A nanobody against a HicA family toxin

The surface covered by this nanobody lay on two helical stretches of its target, one near each end of the chain, and on the loops beside them. It mixed acidic side chains with small and aliphatic nonpolar ones. The target was a type II toxin-antitoxin system HicA family toxin from Chloroflexota, possibly a single domain of the protein. All structures and binding outcomes described here were computed predictions, not measurements.

Target sequence: MGQKEKIIAQIRQNPQKVTFSTLEKLLTWYQFDKRPGKGSHFIFKRRTASRTFRFTIVKPHGGRKYVSAEAVDEVLQAVDELEALGLGLQD

Starting nanobody: QVQLQESGGGLVMTGGSLRLSCAVSGRYVDALNVAWFRQAPGKEREFVSGMRWSDGSTYSADSVKDRFTISRDKTKNTVYLQMNSLKPEDTAVYYCAASYGSTRDYILVPALFAYWGQGTQVTVSS

Predicted structure:
């Protein structure tokens, strides 16, 4: 199993324990552009023929280690949609 | 969202046959990989047989490839597992699962499957 698939499997198995850097790697593999927003917010965006995918994700602070599981779930749903559209990971 | 519902499990004697069904519904069904996994008590979940919906290609574990056949009915959005020459070691809960992805791991690695049925029990008695 490749390195990317191993990380994706780990994220799906435990969405409550995903760091910002891990989620950022996943979004980068799926060709999202990252830019800073206000405060600890980061905006990830990918435009496709069918729609624009956009997430605002809060980088954890105040001793918190993980992004919200809700944010992880939303990203995973977009990953599934991108894969279904043939716009996912390639060889 | 994708939903999967298994059926067709039961009790069968050694050497017998069963056909499991997995009804698939939701978005982008034609882009799915659909696979059967099984889990016996106290054991890890293991791959049995899988297929890529788009081109109909199939893969099966060596332990079952000459006894089990995966197939589909595109009009009913249903995947089947025909199990022949059943043995007591085939006793397990059988799960239907689905994933999106083009790499081979999305057909056979359970951790990459996002959608799972609730399972159907198969018991093969001596």
């Amino acid at each position: 199993m490749g390195q990317k698939e191993k990380i994706i499997a780990q994220i799906r198995q435990n969405p409550q324990k995903v760091t910002f850097s891990t989620l950022e790697k996943l979004l980068t593999w799926y060709q999202f552009d990252k830019r800073p927003g206000k405060g600890s917010h980061f905006i990830f965006k990918r435009r496709t023929a069918s729609r624009t995918f956009r997430f605002t994700i809060v980088k954890p602070h105040g001793g918190r280690k993980y992004v919200s599981a809700e944010a992880v779930d939303e990203v995973l749903q977009a990953v599934d949609e991108l894969e279904a559209l043939g716009l996912g990971l390639q060889d | 969202q994708v939903q999967l519902q298994e059926s067709g499990g039961g009790l069968v004697m050694t050497g017998g046959s069963l056909r499991l069904s997995c009804a698939v519904s939701g978005r982008y069904v034609d882009a799915l990989n659909v696979a059967w996994f099984r889990q016996a008590p106290g054991k890890e979940r293991e791959f049995v047989s899988g297929m890529r919906w788009s081109d109909g290609s199939t893969y099966s574990a060596d332990s079952v490839k000459d006894r089990f056949t995966i197939s589909r009915d595109k009009t009913k959005n249903t995947v089947y597992l025909q199990m022949n020459s059943l043995k007591p070691e085939d006793t397990a809960v059988y799960y239907c699962a689905a994933s999106y992805g083009s790499t081979r791991d999305y057909i056979l690695v359970p951790a990459l499957f996002a959608y799972w049925g609730q399972g159907t029990q198969v018991t093969v008695s001596s």

Residues were numbered sequentially along each chain, not by an antibody scheme. At the start, the binder's CDR1 loop lay against target Glu81, Ala84 and Leu85, while its long CDR3 spanned both helical stretches. Each variant was made from the running best and compared with it. All mutations were in the binder.

The first variant, Tyr100Ile in CDR3, was predicted to destabilize the complex severely. The tyrosine had rested on target Asp80, Glu83 and Ala84, and with isoleucine no reliable binding arrangement emerged. A short, branched side chain probably could not replace a broad ring lying along the helix.

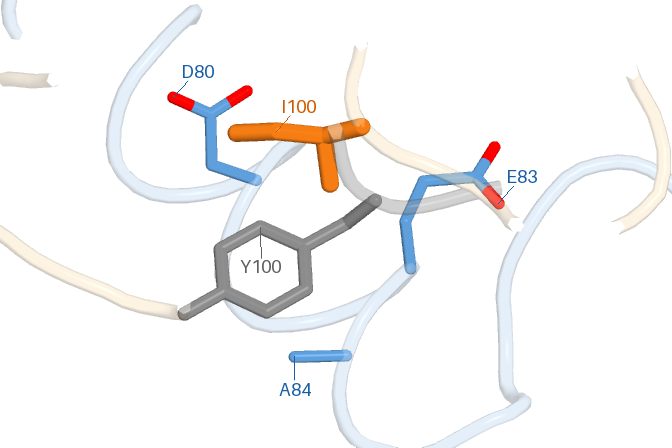
Tyr100Ile beside target Asp80, Glu83 and Ala84, with the old side chain gray, the new one orange and target residues blue. Throughout, dashed lines are the polar contacts of just the one model drawn; the text follows the consensus of the predictions, so the two can differ.

Ser54Arg in CDR2 and Phe113Met in CDR3 together improved predicted binding greatly, giving a new running best. Neither original residue had touched the target consistently, and the replacements only grazed it, Arg54 at target Ala84 and Met113 at target Arg12. Binder Tyr106 settled against target Glu5, while binder Ser102 lost a hydrogen bond to the backbone of target Leu89. Added positive charge may have suited the acidic surface, but these modest contacts did not explain so large a gain, and neither mutation could be credited alone.

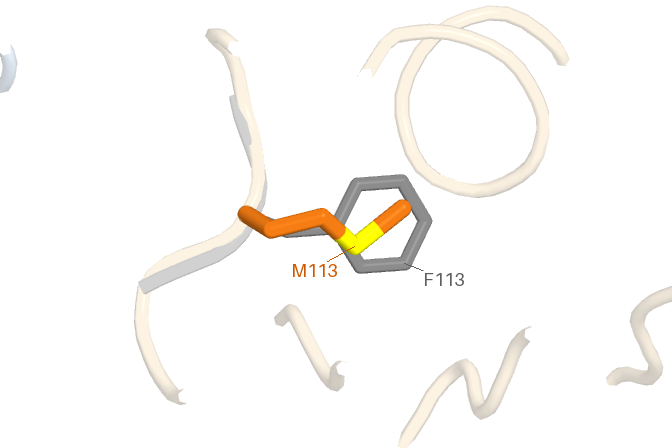
Phe113Met, with no target residue near enough to be drawn.

With Ser102Arg in CDR3, predicted binding was essentially unchanged, and the mutation was not kept. Serine had brushed target Glu83, Leu89 and Asp91, whereas arginine made a hydrogen bond to the backbone of target Gly86. Such an exposed bond may have been worth little more than the bonds to water it replaced.

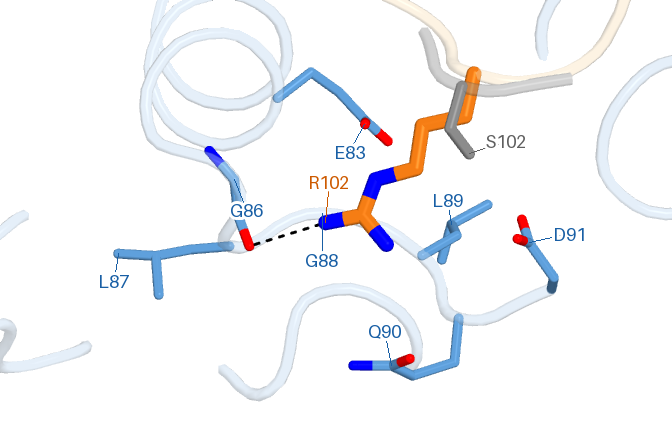
Ser102Arg beside target Glu83 and the loop from Gly86 to Asp91.

Asp105Ser, also in CDR3, was expected to help and was carried forward. The aspartate had lain against target Met1 with its negative charge close to that of target Glu5. Serine preserved the Met1 contact and formed a hydrogen bond to Glu5. The likely explanation was that a repulsion had become an attraction.

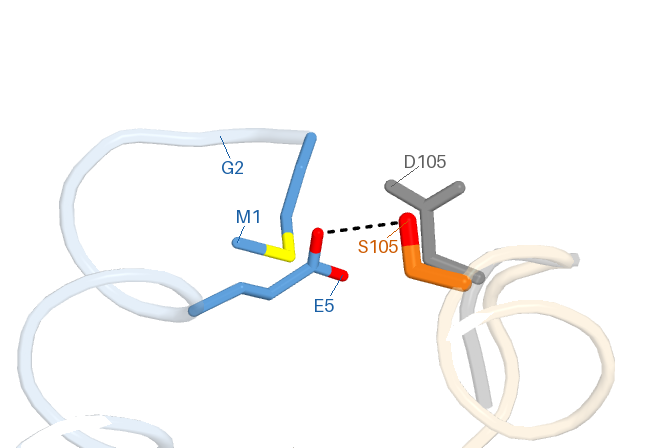
Asp105Ser with target Met1, Gly2 and Glu5.

The CDR3 pair Tyr100Met and Ala111Tyr scored far below the running best. Methionine still met target Asp80 and Ala84 but no longer Glu83, and Tyr111 contacted the same target residues as the alanine had, Ala9 and Gln13. Losing the ring at 100 fitted the isoleucine result, although extra bulk at 111 could also have contributed.

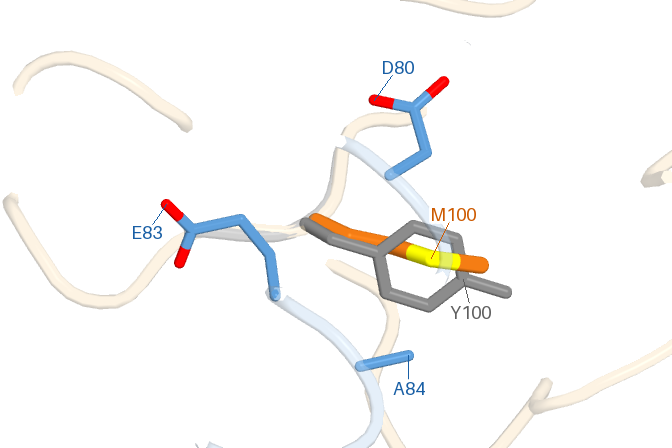
Tyr100Met against target Asp80, Glu83 and Ala84.

Ser105Gly with Ala114Tyr, both in CDR3, was predicted to be very harmful, and the variant could not be placed on the target with confidence. Glycine removed the hydroxyl that had bonded to target Glu5 and the side chain that had met Met1. Tyrosine put a large ring where alanine had just reached target Arg12 and Asp80. A looser loop, crowding, or both might have been responsible.

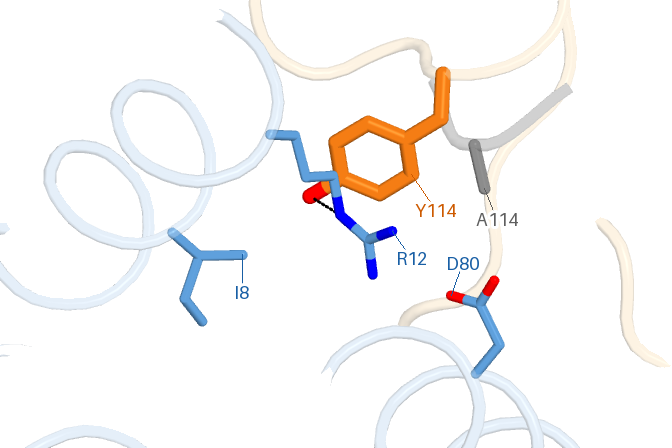
Ala114Tyr near target Ile8, Arg12 and Asp80.

Trp53Leu in CDR2, combined with Ser102Arg, was predicted to stabilize the complex, and this variant became the running best. Position 53 had no lasting target contact before or after, and Arg102 only skimmed target Glu83, Gly86 and Leu89. The gains appeared elsewhere: binder Arg54 formed hydrogen bonds to the backbone of target Glu83 and Ala84, and binder Thr103 met target Asp91. Backbone carbonyls near a helix end are natural partners for arginine, and removing the neighboring tryptophan may have let Arg54 reach them. Ser102Arg had been neutral on an earlier design, but Trp53Leu was never tried alone, so the credit stayed with the pair.

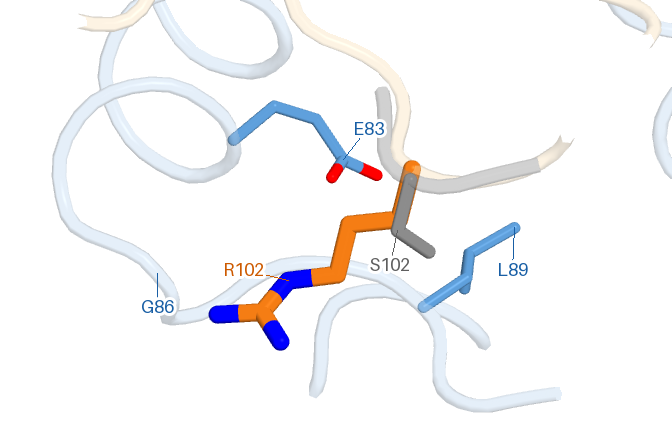
Ser102Arg near target Glu83, Gly86 and Leu89.

Predicted binding was sharply reduced by Thr103Leu and Tyr115Lys in CDR3. Leucine stayed against target Glu5 and Asp91 but could not make the threonine's hydrogen bond to Glu5. Tyr115, by then only lightly touching target Asp80, gave way to a lysine with no stable contact. Binder Arg54 also lost its bond to Glu83, and binder Tyr106 left Glu5. A purely nonpolar side chain between two carboxylates was a plausible part of the cost.

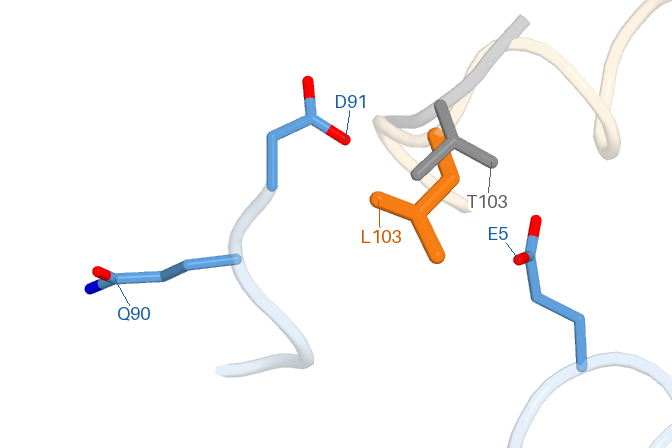
Thr103Leu among target Glu5, Gln90 and Asp91.

Gly101Asp in CDR3 was expected to hurt badly. Glycine had just touched target Glu83, and aspartate made no consistent contact. Three hydrogen bonds disappeared: binder Tyr28 to target Glu81, Arg54 to Glu83, and Thr103 to Glu5. New contacts from binder Ala114 to target Arg12 and from Tyr115 to Asp80 did not compensate. Repulsion from Glu83, or loss of a backbone shape that glycine allowed, could have shifted the loop.

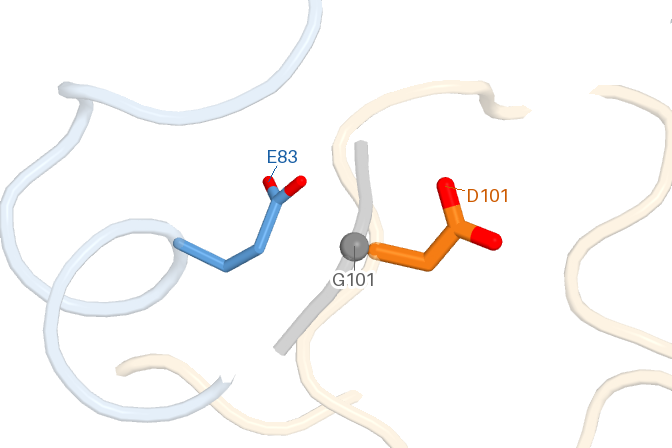
Gly101Asp beside target Glu83.

The variant carrying Thr103Val and Leu112Asp in CDR3 scored far below the running best and had no dependable placement on the target. Valine kept the shape of threonine without the hydroxyl that had bonded to target Glu5. Leu112 had nestled among target Met1, Glu5, Ile8 and Ala9, and a carboxylate there would face nonpolar groups and a like charge. That seemed the harsher change, though the two were not separated.

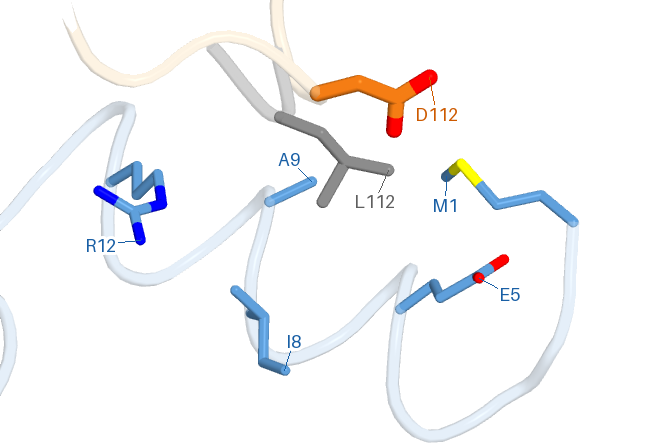
Leu112Asp, with the variant laid onto the earlier design's pose, beside target Met1, Glu5, Ile8, Ala9 and Arg12.

In CDR1, Tyr28Asn with Ala31Ser was predicted to destabilize the complex strongly. Tyr28 had hydrogen-bonded to target Glu81 while covering Glu81, Ala84 and Leu85. Asparagine reached only Ala84, and Ser31 held that residue more loosely than alanine had. The salt bridge from binder Arg27 to Glu81 and both Arg54 backbone bonds were lost too. Small polar groups apparently made a poor cover for this nonpolar patch.

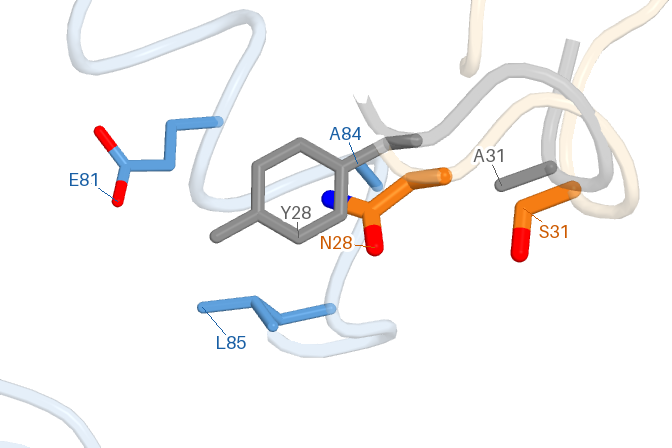
Tyr28Asn and Ala31Ser facing target Glu81, Ala84 and Leu85.

Tyr106Lys in CDR3 reduced predicted binding greatly. The ring had leaned on target Glu5, but lysine found no regular partner, despite its complementary charge. Binder Thr103 lost its packing against Glu5 and Asp91, and Arg54 its bond to Glu83, although binder Tyr115 bonded to target Asp80. The ring may have braced the loop in a way a flexible chain could not.

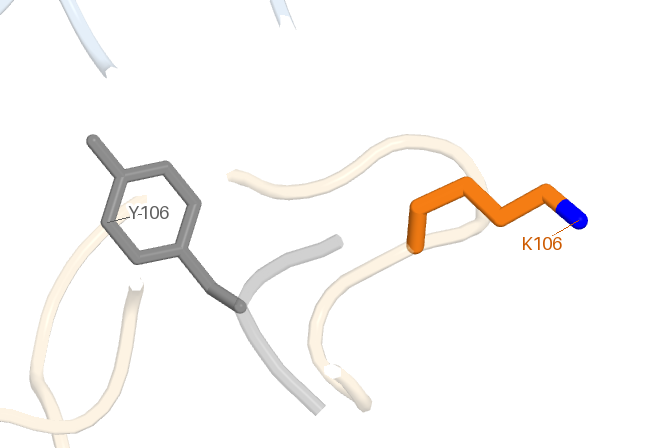
Tyr106Lys, with the old binder laid onto the new pose and no target residue close enough to be drawn.

Tyr28Ile with Arg102Val was predicted to be highly harmful. Isoleucine retained only target Ala84, giving up Glu81 and Leu85, and valine still brushed target Glu83 and Leu89 but not Gly86. Both Arg54 backbone bonds and the contact of binder Thr103 with target Asp91 vanished. Nonpolar character alone seemed insufficient at 28, though the loss of positive charge at 102 might also have mattered.

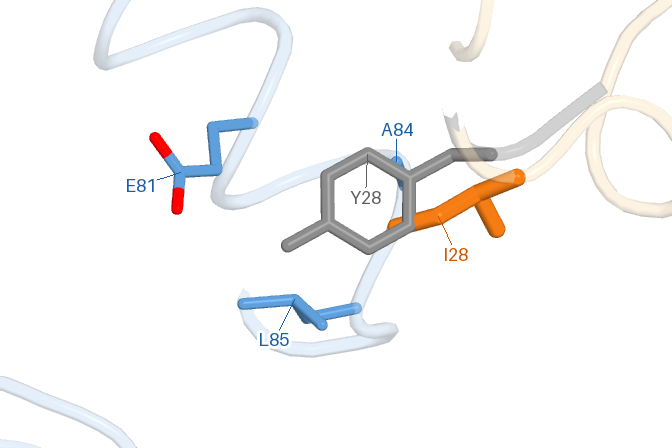
Tyr28Ile with target Glu81, Ala84 and Leu85.

Ala31Trp together with Arg102Leu was expected to hurt considerably. Tryptophan contacted target Ala84, just as alanine had, and leucine lightly touched target Glu83, Leu89 and Gln90. Binder Tyr115 gained a hydrogen bond to target Asp80, but the Arg27 salt bridge to Glu81 broke. The bulky ring may have displaced CDR1, or the missing arginine may have weakened attraction to the acidic surface.

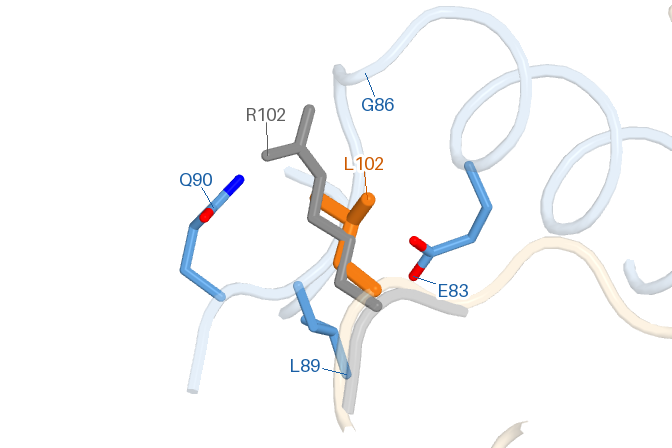
Arg102Leu near target Glu83, Gly86, Leu89 and Gln90.

Tyr28Arg on its own scored far below the running best. Arginine replaced the hydrogen bond to target Glu81 with a salt bridge and still reached Ala84 and Leu85. However, binder Arg54 lost its bond to target Glu83, and Thr103 its contact with Asp91. As the other replacements at 28 had suggested, the rigid ring probably supplied a fit that an attractive charge could not restore.

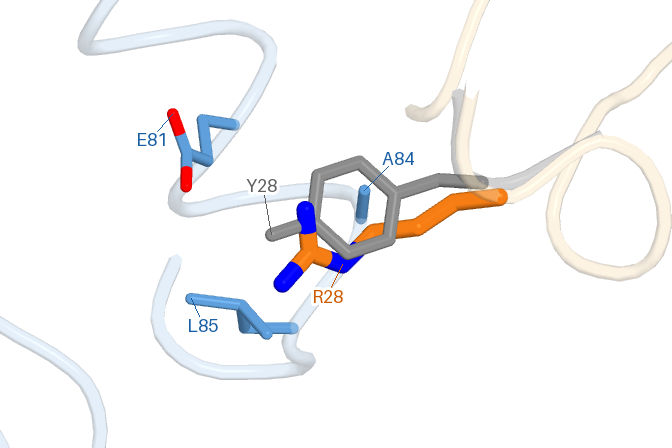
Tyr28Arg against target Glu81, Ala84 and Leu85.

With Thr103Gly and Ala111Leu in CDR3, predicted binding was much reduced. Glycine lost the hydrogen bond to target Glu5 and hardly reached Glu5 or Asp91. Leucine merely grazed target Ala9, Arg12 and Gln13, whereas alanine had sat snugly on Ala9 and Gln13. Either the missing hydroxyl or a larger side chain holding the loop off the helix could have accounted for this.

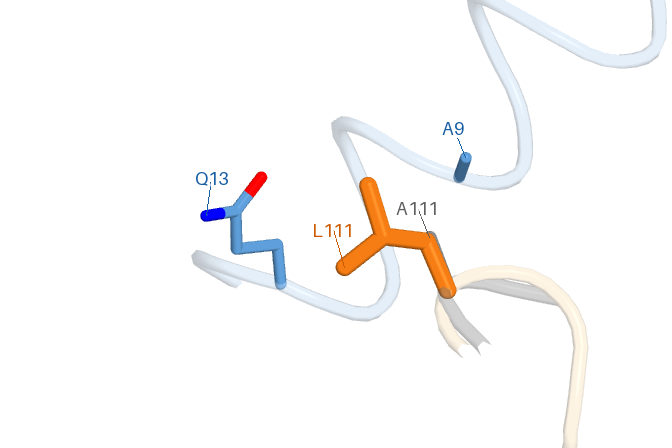
Ala111Leu beside target Ala9 and Gln13.

The best design overall therefore carried Trp53Leu, Ser54Arg, Ser102Arg, Asp105Ser and Phe113Met. Its predicted binding was greatly improved over the start, and its interface was modelled with confidence.

Final nanobody: QVQLQESGGGLVMTGGSLRLSCAVSGRYVDALNVAWFRQAPGKEREFVSGMRLRDGSTYSADSVKDRFTISRDKTKNTVYLQMNSLKPEDTAVYYCAASYGRTRSYILVPALMAYWGQGTQVTVSS

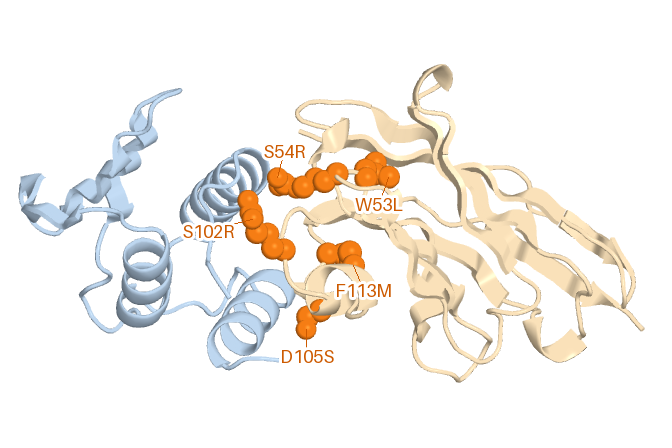
The whole final complex, with the target pale blue, the binder pale orange and side chains that differ from the start as orange spheres.

On the target's C-terminal helix, the predictions favored tyrosines at binder positions 28 and 100, covering Asp80, Glu81 and Glu83 to Leu85, with a small alanine at 31 against Ala84. In the best design, binder Arg27 paired with Glu81, Arg54 bonded to the backbone of Glu83 and Ala84, and framework Gln1 bonded to Gln77. On the N-terminal helix, the predictions favored small hydroxyl side chains at 103 and 105 and a tyrosine at 106, all directed at target Glu5. Nonpolar Val109, Ala111 and Leu112 of the binder covered target Met1, Ile8, Ala9 and Gln13.

The predictions argued against acidic side chains near the target's carboxylates, as at binder 101 and 105, and against trading the rings at 28, 100 or 106 for other side chains, even positively charged ones at 28 and 106. They also disfavored bulk at 31, 111 and 114, charge at 112 and loss of the hydroxyl at 103, though that evidence came only from paired mutations.